A binder for the Cupin 2 conserved barrel domain protein from the TACK group faced a problem of mixed chemistry. The site spread aromatic, aliphatic and charged side chains across strands, loops and a short helix, and any polar group covered there would need compensation for the water it lost.

Target sequence: MFKMLRGEEARVVETWPGIRRKTLALGERTLLLEVSLKAGAVSKPHSHGNEQIGYVVRGKIKLRIGEEVHYLSQGDAYVIPGNVDHETEAIEDSVVVEVFSPPHELFKRDLEV

Starting design, a helical minibinder of 93 residues: QRRRRLKRLFRRMLRRLLRRARRLLRRAKRDGADEADIDTLSELEAIIESWIAYFSSDDESEGVVSDDAFLDLADFMEDMLDELERRLRRRRQ

Predicted complex (target, then binder):
């Protein structure tokens, strides 16, 4: 199990156009992710069983959770319950940190390559 | 020009990946695969659809992804689909 990763050494993957991820830590029950979003970029993830908690490090995002729309800026945090449809749009260049429990199957493979 | 040819190639690659992801998703749902695997396939479908839309636009912007970065992403997706297909075959046995 990886215990430490310096951020500049992390693999960068552009999951969605304009949205890049760095998987920074992987535990048995959780995964920590940093996401960089260019202004106007939109993710379109389906729901997943994982609970997802995020924190806006910089910028401003529009987050749709189910039918609810939230605008979040630096210092704001959110919880996306498991199995709830969600999507994120960056209103301006943004950075968020997200935790997944259990670890997200696609993102944890970033550390296995 | 060369850029336009590359966009057509990438769209073709993505459409093949999309067809495969959809096939595996249907099979996973039919066979009662683990929810995590179904979630992964569903997310890959959405990711692939977004990239097809990106490469289908007339936007000439190069700043989002390089050719090499896209090829690495495509290889990653194909490897993930290979792994998911192996998991699905094991469960049927």
């Amino acid at each position: 199990m990886f215990k430490m990763l310096r951020g500049e050494e992390a693999r960068v993957v552009e999951t969605w156009p304009g949205i890049r991820r760095k998987t920074l830590a992987l535990g048995e029950r959780t995964l920590l992710l940093e996401v960089s979003l260019k202004a106007g970029a939109v993710s379109k993830p389906h729901s997943h069983g994982n609970e997802q908690i995020g924190y806006v490090v910089r910028g401003k995002i529009k987050l749709r959770i189910g039918e609810e729309v939230h605008y979040l800026s630096q210092g704001d945090a959110y919880v996306i319950p498991g199995n709830v449809d969600h999507e994120t749009e960056a209103i301006e260049d943004s950075v968020v940190v997200e935790v997944f429990s259990p670890p997200h199957e696609l993102f944890k493979r970033d550390l296995e390559v | 020009q060369r850029r336009r040819r590359l966009k057509r190639l990438f769209r073709r690659m993505l459409r093949r990946l999309l067809r495969r992801a959809r096939r595996l998703l249907r099979r996973a749902k039919r066979d009662g695969a683990d929810e995590a695997d179904i979630d992964t396939l569903s997310e890959l479908e959405a990711i692939i659809e977004s990239w097809i839309a990106y490469f289908s636009s007339d936007d000439e912007s190069e700043g989002v992804v390089s050719d090499d970065a896209f090829l690495d992403l495509a290889d990653f997706m194909e490897d993930m689909l290979d792994e998911l297909e192996r998991r699905l075959r094991r469960r049927r046995q």

Every structure and effect described here came from computer prediction of the interface, not from measurement. Each candidate was made by changing the parent, the best binder up to that point.

## Candidate 1: position 76

For p.Phe76Asp, predicted binding was far higher, and this candidate became the parent. On binder helix 3, phenylalanine had rested against target Leu106 and Arg109. Aspartate instead formed a salt bridge with target Arg11. That pairing apparently outweighed both the nearby negative charge of target Asp110 and the loss of nonpolar contacts, including that of binder Leu44 with target Leu106.

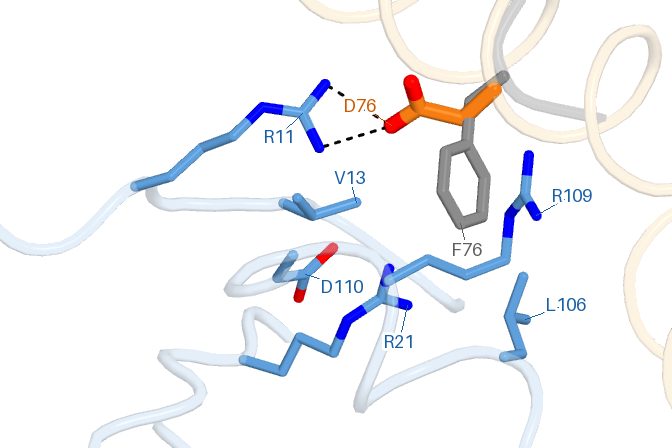
The p.Phe76Asp change, old side chain gray and new orange, with target residues including Arg11, Leu106, Arg109 and Asp110 in blue. Here and below, any dashes link polar atoms that lie close in one sampled model; the text goes by what most predictions agree on, which may be fewer bonds.

## Candidate 2: positions 40 and 51

Together, p.Thr40Arg and p.Trp51Met yielded a binder predicted to grip far less firmly than the parent. On helix 2, Thr40 had only grazed target Glu105, whereas Trp51 had covered target Glu14 through Pro17 and hydrogen-bonded to the Thr15 backbone. The candidate could not be placed reliably. Losing the broad indole ring and its hydrogen bond was a likely cause, but neither change was tested alone.

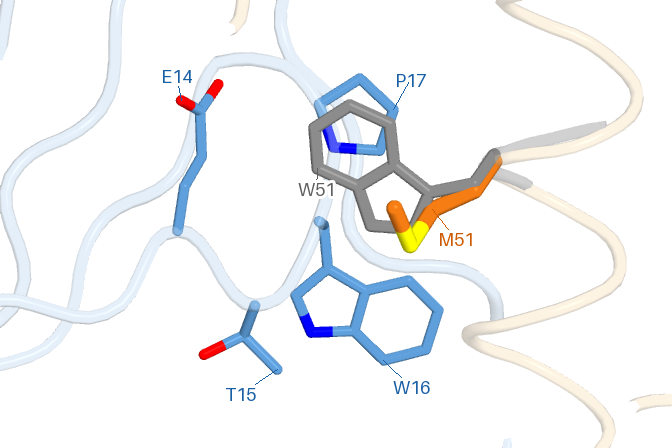
The p.Trp51Met change, overlaid on the parent's pose, beside target Glu14 through Pro17.

## Candidate 3: position 84

After p.Leu84Phe, the modelled interface was less stable, so the parent stayed. Neither side chain at this helix 3 position kept contact with the target. Binder Asp76 no longer lay near target Asp110, which should if anything have helped, so the contacts left the decline unexplained.

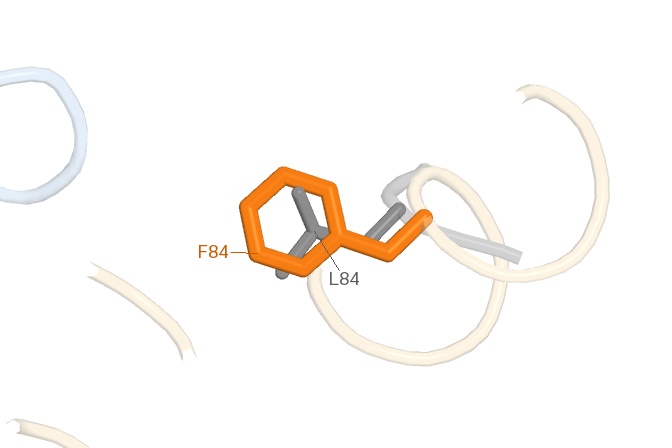
The p.Leu84Phe change, with no target residue near enough to draw.

## Candidate 4: position 50

Taking on p.Ser50Ala brought essentially no difference in expected binding, and serine was retained. Both side chains lay against target Trp16 from helix 2, with serine also touching target Pro17 and alanine target Lys44. The hydroxyl therefore seemed dispensable.

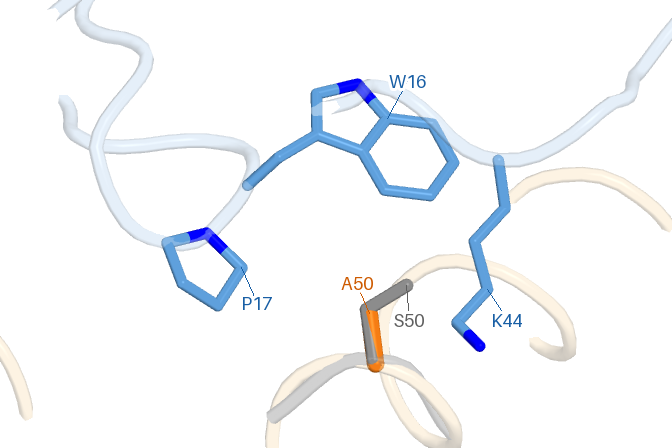
The p.Ser50Ala change beside target Trp16, Pro17 and Lys44.

## Candidate 5: position 63

For p.Gly63Ile, computed binding was higher, and the change was carried forward. The loop glycine had made no lasting target contact. Isoleucine reached target Ala41, while binder Leu73 settled against target Glu14 and Thr15. The branched side chain may have both supplied nonpolar surface and restricted a flexible loop.

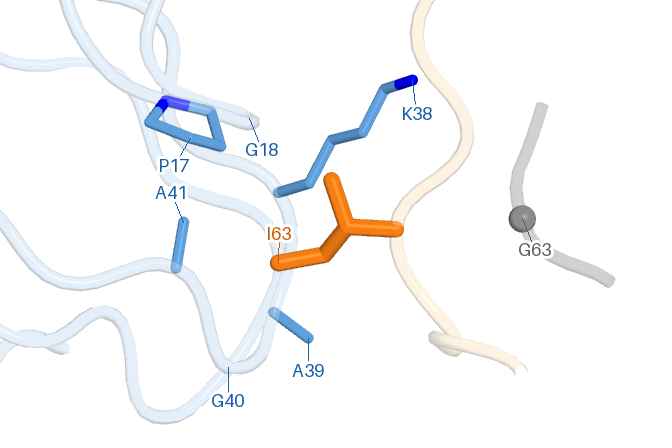
The p.Gly63Ile change, with the old binder overlaid on the new pose, near target Pro17, Gly18 and Lys38 through Ala41.

## Candidate 6: position 80

The p.Met80Leu change yielded a weaker predicted grip and was dropped. Like methionine, leucine met target Leu106 and Arg109 from helix 3. Binder Leu73 traded target Glu14 for Val13, and binder Glu83 gained a salt bridge with target Arg109. These contacts offered no clear explanation, though unbranched methionine perhaps fitted the surface more closely.

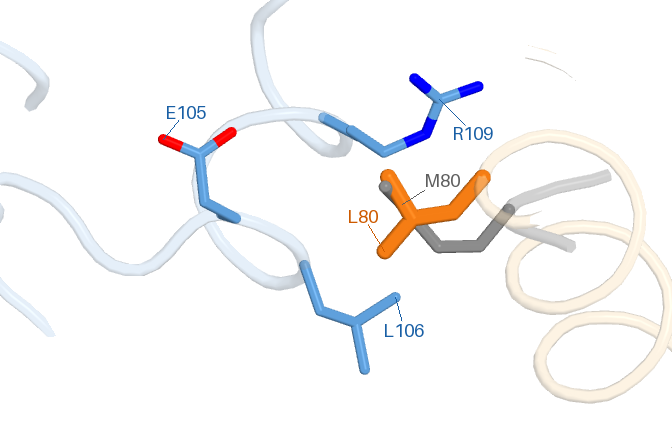
The p.Met80Leu change beside target Glu105, Leu106 and Arg109.

## Candidate 7: positions 39 and 43

With p.Asp39Leu and p.Glu43Asp, the interface was predicted to be less stable, and neither was kept. On helix 2, Leu39 still touched target His48 but lacked aspartate's hydrogen bond to the target Gly49 backbone. The shorter Asp43 preserved the hydrogen bond to target His104 but lost contact with target His46. Either loss could have mattered.

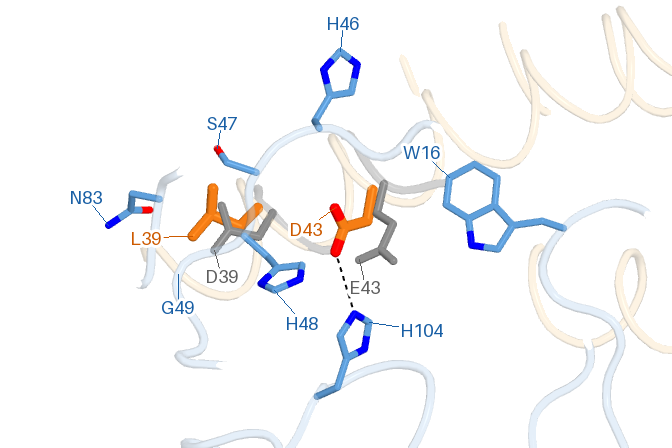
The p.Asp39Leu and p.Glu43Asp changes near target His46, His48, Gly49 and His104.

## Candidate 8: position 35

Introducing p.Glu35Pro left expected binding about the same, and the parent stood. Neither residue engaged the target steadily. Proline usually disrupts a helix, but was probably tolerated near the beginning of helix 2, where backbone amides need no helical hydrogen-bond partner.

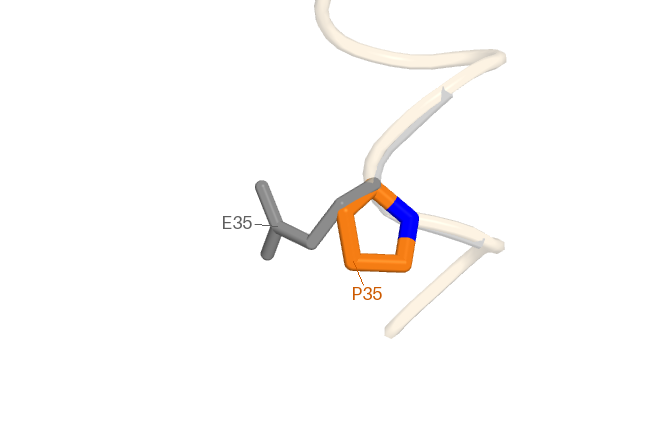
The p.Glu35Pro change, with no target residue in drawing range.

## Candidate 9: positions 64 and 72

For p.Val64Glu with p.Asp72Glu, predicted binding held steady, and neither was adopted. In the binder loop, Val64 had made a backbone hydrogen bond to target Lys38, which Glu64 merely brushed. On helix 3, the longer Glu72 turned a marginal contact with target Arg11 into a close one with a salt bridge. Gain and loss may have cancelled, or both may have been minor.

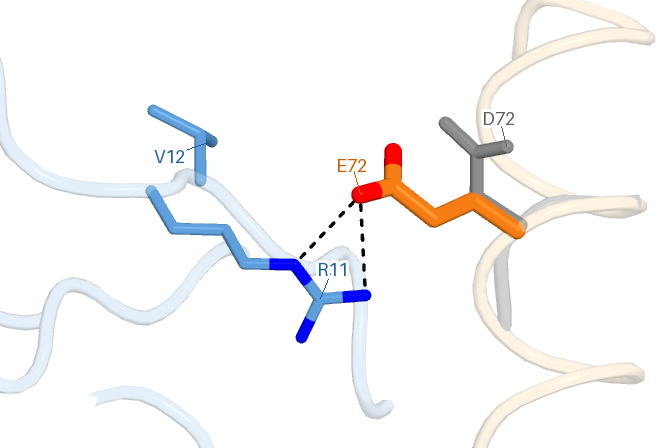
The p.Asp72Glu change beside target Arg11 and Val12.

## Candidate 10: position 47

The p.Ile47Leu change gave a binder modelled to hold less firmly, so isoleucine stayed. Both isomers sat against target Thr15 and Trp16 from helix 2. With the partners unchanged, the cause was uncertain, but branching nearer the backbone may have suited this surface better.

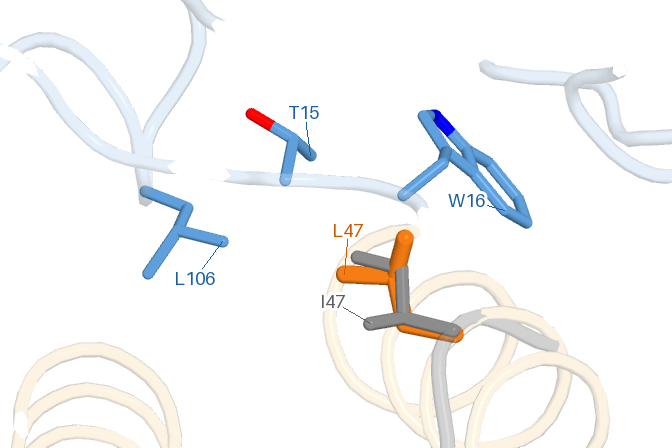
The p.Ile47Leu change near target Thr15, Trp16 and Leu106.

## Candidate 11: positions 39 and 63

After p.Asp39Glu and p.Ile63Met, the computed interface was less stable, and the pair was discarded. Binder Glu39 preserved aspartate's contacts with target His48 and Gly49, but Met63 let go of target Ala41. Binder Val64 gained target Pro17 and Gly18, while binder Leu73 lost target Glu14 and Thr15. This undoing of the gains made with isoleucine pointed to the loop, although a cost from Glu39 could not be excluded.

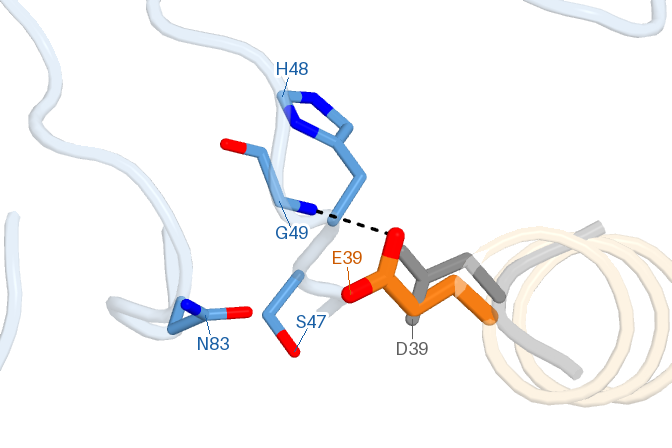
The p.Asp39Glu change beside target Ser47, His48, Gly49 and Asn83.

## Candidate 12: position 13

Taking on p.Met13Arg made no appreciable difference to predicted binding, and methionine remained. Neither residue on helix 1 had a persistent target partner, which presumably made the added charge unimportant.

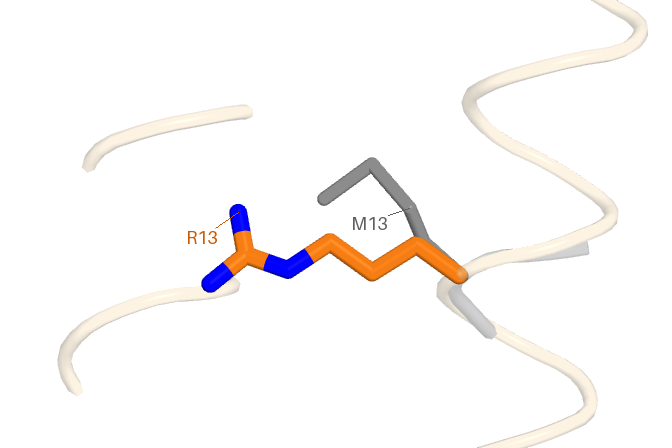
The p.Met13Arg change, with no target residue close enough to show.

## Candidate 13: position 75

For p.Asp75Gln, computed binding was about level, and the parent was kept. Although adjacent to binder Asp76 on helix 3, neither the acid nor the amide contacted the target consistently. Consecutive helical side chains point about 100 degrees apart, which likely explained why these neighbours behaved so differently.

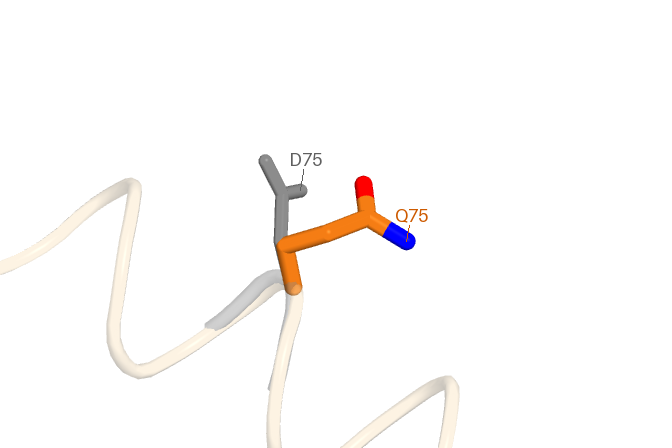
The p.Asp75Gln change, with no target residue near enough to appear.

## Candidate 14: positions 53 and 73

Combining p.Ala53Glu and p.Leu73Ala yielded a firmer predicted grip, and this candidate became the parent. On helix 2, where Ala53 had lacked a partner, Glu53 took over the salt bridge to target Lys44 from binder Glu49. On helix 3, Leu73 had leaned on target Glu14 and Thr15, whereas alanine only skimmed target Val13 and Glu14.

Binder Asp76 gained contact with target Val13 and a salt bridge with target Arg21, perhaps because the smaller neighbour allowed a closer approach. Binder Glu83 also met target Arg109, while binder Trp51 lost its packing against target Thr15. Neither change could be credited alone.

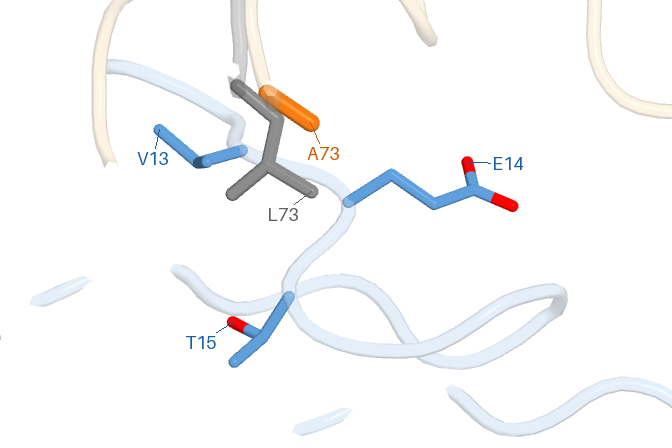
The p.Leu73Ala change beside target Val13, Glu14 and Thr15.

## Candidate 15: positions 39 and 43

The interface after p.Asp39Ala and p.Glu43Ala was predicted to be less stable, so both acids stayed. The alanines scarcely reached the target loop from His46 to His48, and the hydrogen bonds to target Gly49 and His104 disappeared. Binder Glu49 also lost touch with target Lys44. This histidine-rich region seemed to need reach and hydrogen bonding from at least one of the two positions.

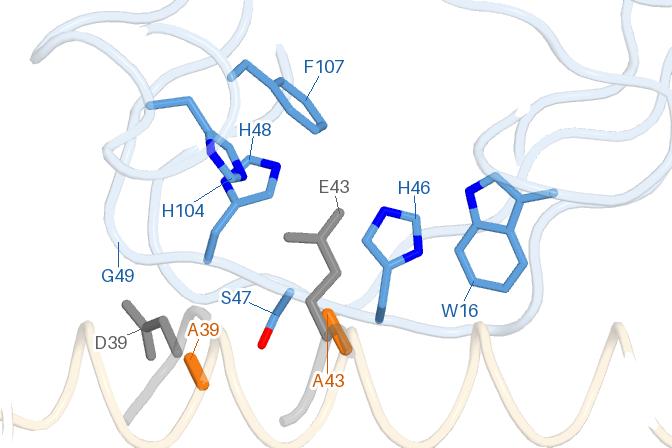
The p.Asp39Ala and p.Glu43Ala changes near target His46 through Gly49 and His104.

## Candidate 16: positions 43 and 80

Introducing p.Glu43Gln with p.Met80His reduced expected binding, and both were set aside. Binder Gln43 kept glutamate's contacts with target His46 and His104 and, like binder Leu44, gained target Leu106. Binder His80 retained target Leu106 and Arg109 and added a hydrogen bond to the Leu106 backbone. Binder Asp37 also escaped the like charge of target Glu105. These apparent gains did not explain the decline; removing a charge at 43 or burying a polar ring at 80 might have.

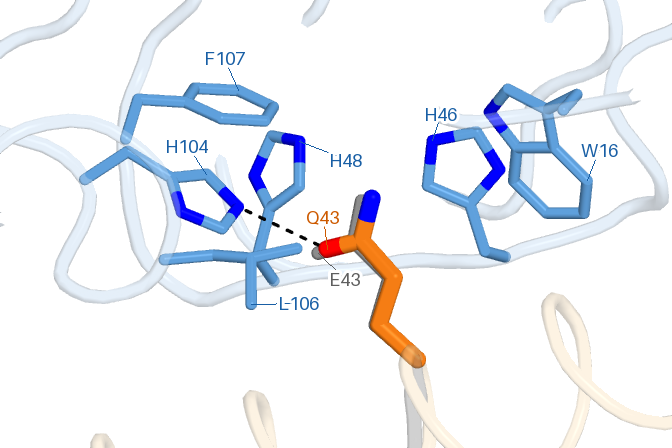
The p.Glu43Gln change among target residues including His46, His104 and Leu106.

## Candidate 17: position 73

For p.Ala73Thr, modelled binding was steady, and alanine stayed. Where alanine had hardly met the target, threonine hydrogen-bonded to the backbone of target Glu14. Binder Trp51 regained packing against target Thr15, while binder Glu49 lost target Lys44. A modest polar side chain apparently fitted without net benefit.

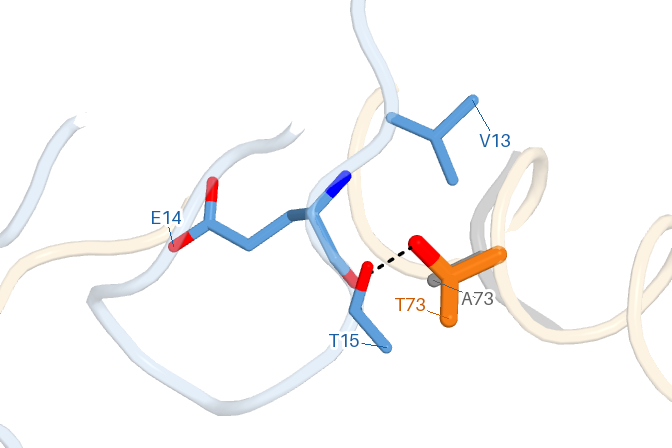
The p.Ala73Thr change beside target Val13, Glu14 and Thr15.

## Candidate 18: position 73

The p.Ala73Lys change yielded a binder predicted to grip far less firmly, and was rejected. Unlike alanine, lysine lay along target Glu14 and Thr15 and hydrogen-bonded to their backbones. Binder Leu44 and Trp51 also gained contacts, but binder Asp76 lost target Val13 and its salt bridge with target Arg21. The long, positive side chain may have displaced that aspartate or competed for its charge.

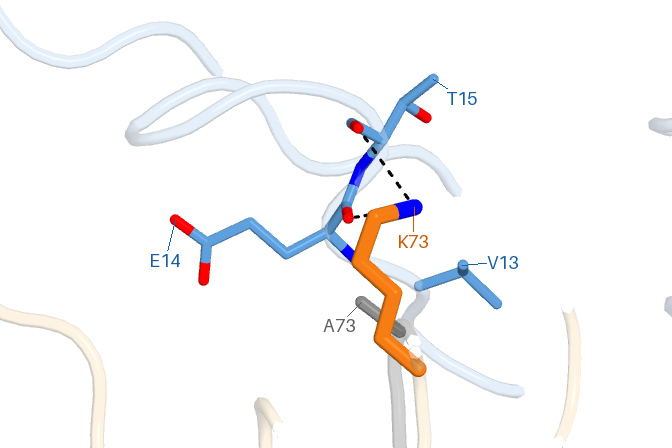
The p.Ala73Lys change beside target Val13, Glu14 and Thr15.

## What the predictions favored

The best design was candidate 14: QRRRRLKRLFRRMLRRLLRRARRLLRRAKRDGADEADIDTLSELEAIIESWIEYFSSDDESEIVVSDDAFLDAADDMEDMLDELERRLRRRRQ

It carried p.Ala53Glu, p.Gly63Ile, p.Leu73Ala and p.Phe76Asp. Its interface was modelled with confidence, and its predicted binding far exceeded that of the start.

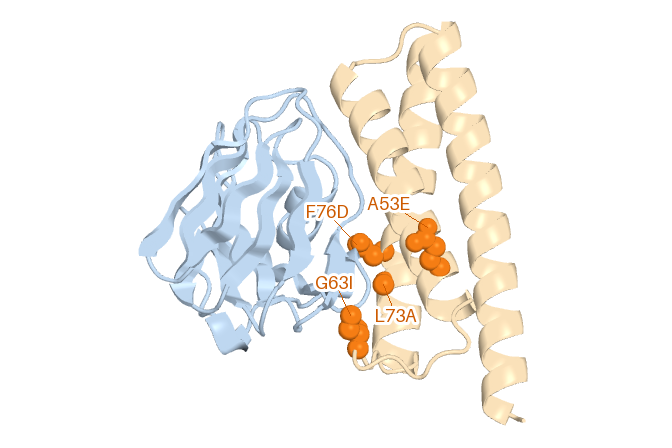
The final complex, target pale blue and binder pale orange, with side chains that differ from the start as orange spheres.

The predictions favored acids opposite the target's basic residues, above all binder Asp76 against target Arg11 and Arg21. Binder Glu53, facing target Lys44, was favored jointly with a small residue at 73, where alanine and threonine served equally. At the target's histidines, they favored keeping binder Asp39 and Glu43 as hydrogen-bonding partners.

Nonpolar contacts appeared to depend on shape. Binder Ile47 and Trp51 covered the region around target Trp16, binder Ile63 met target Ala41, and binder Met80 lay against target Leu106 and Arg109.

The predictions argued against lysine at binder position 73, leucine at 47 or 80, and phenylalanine at 76 or 84. On the evidence of paired changes only, they also discouraged replacing binder Trp51 or Ile63 with methionine and trimming the acids at 39 and 43.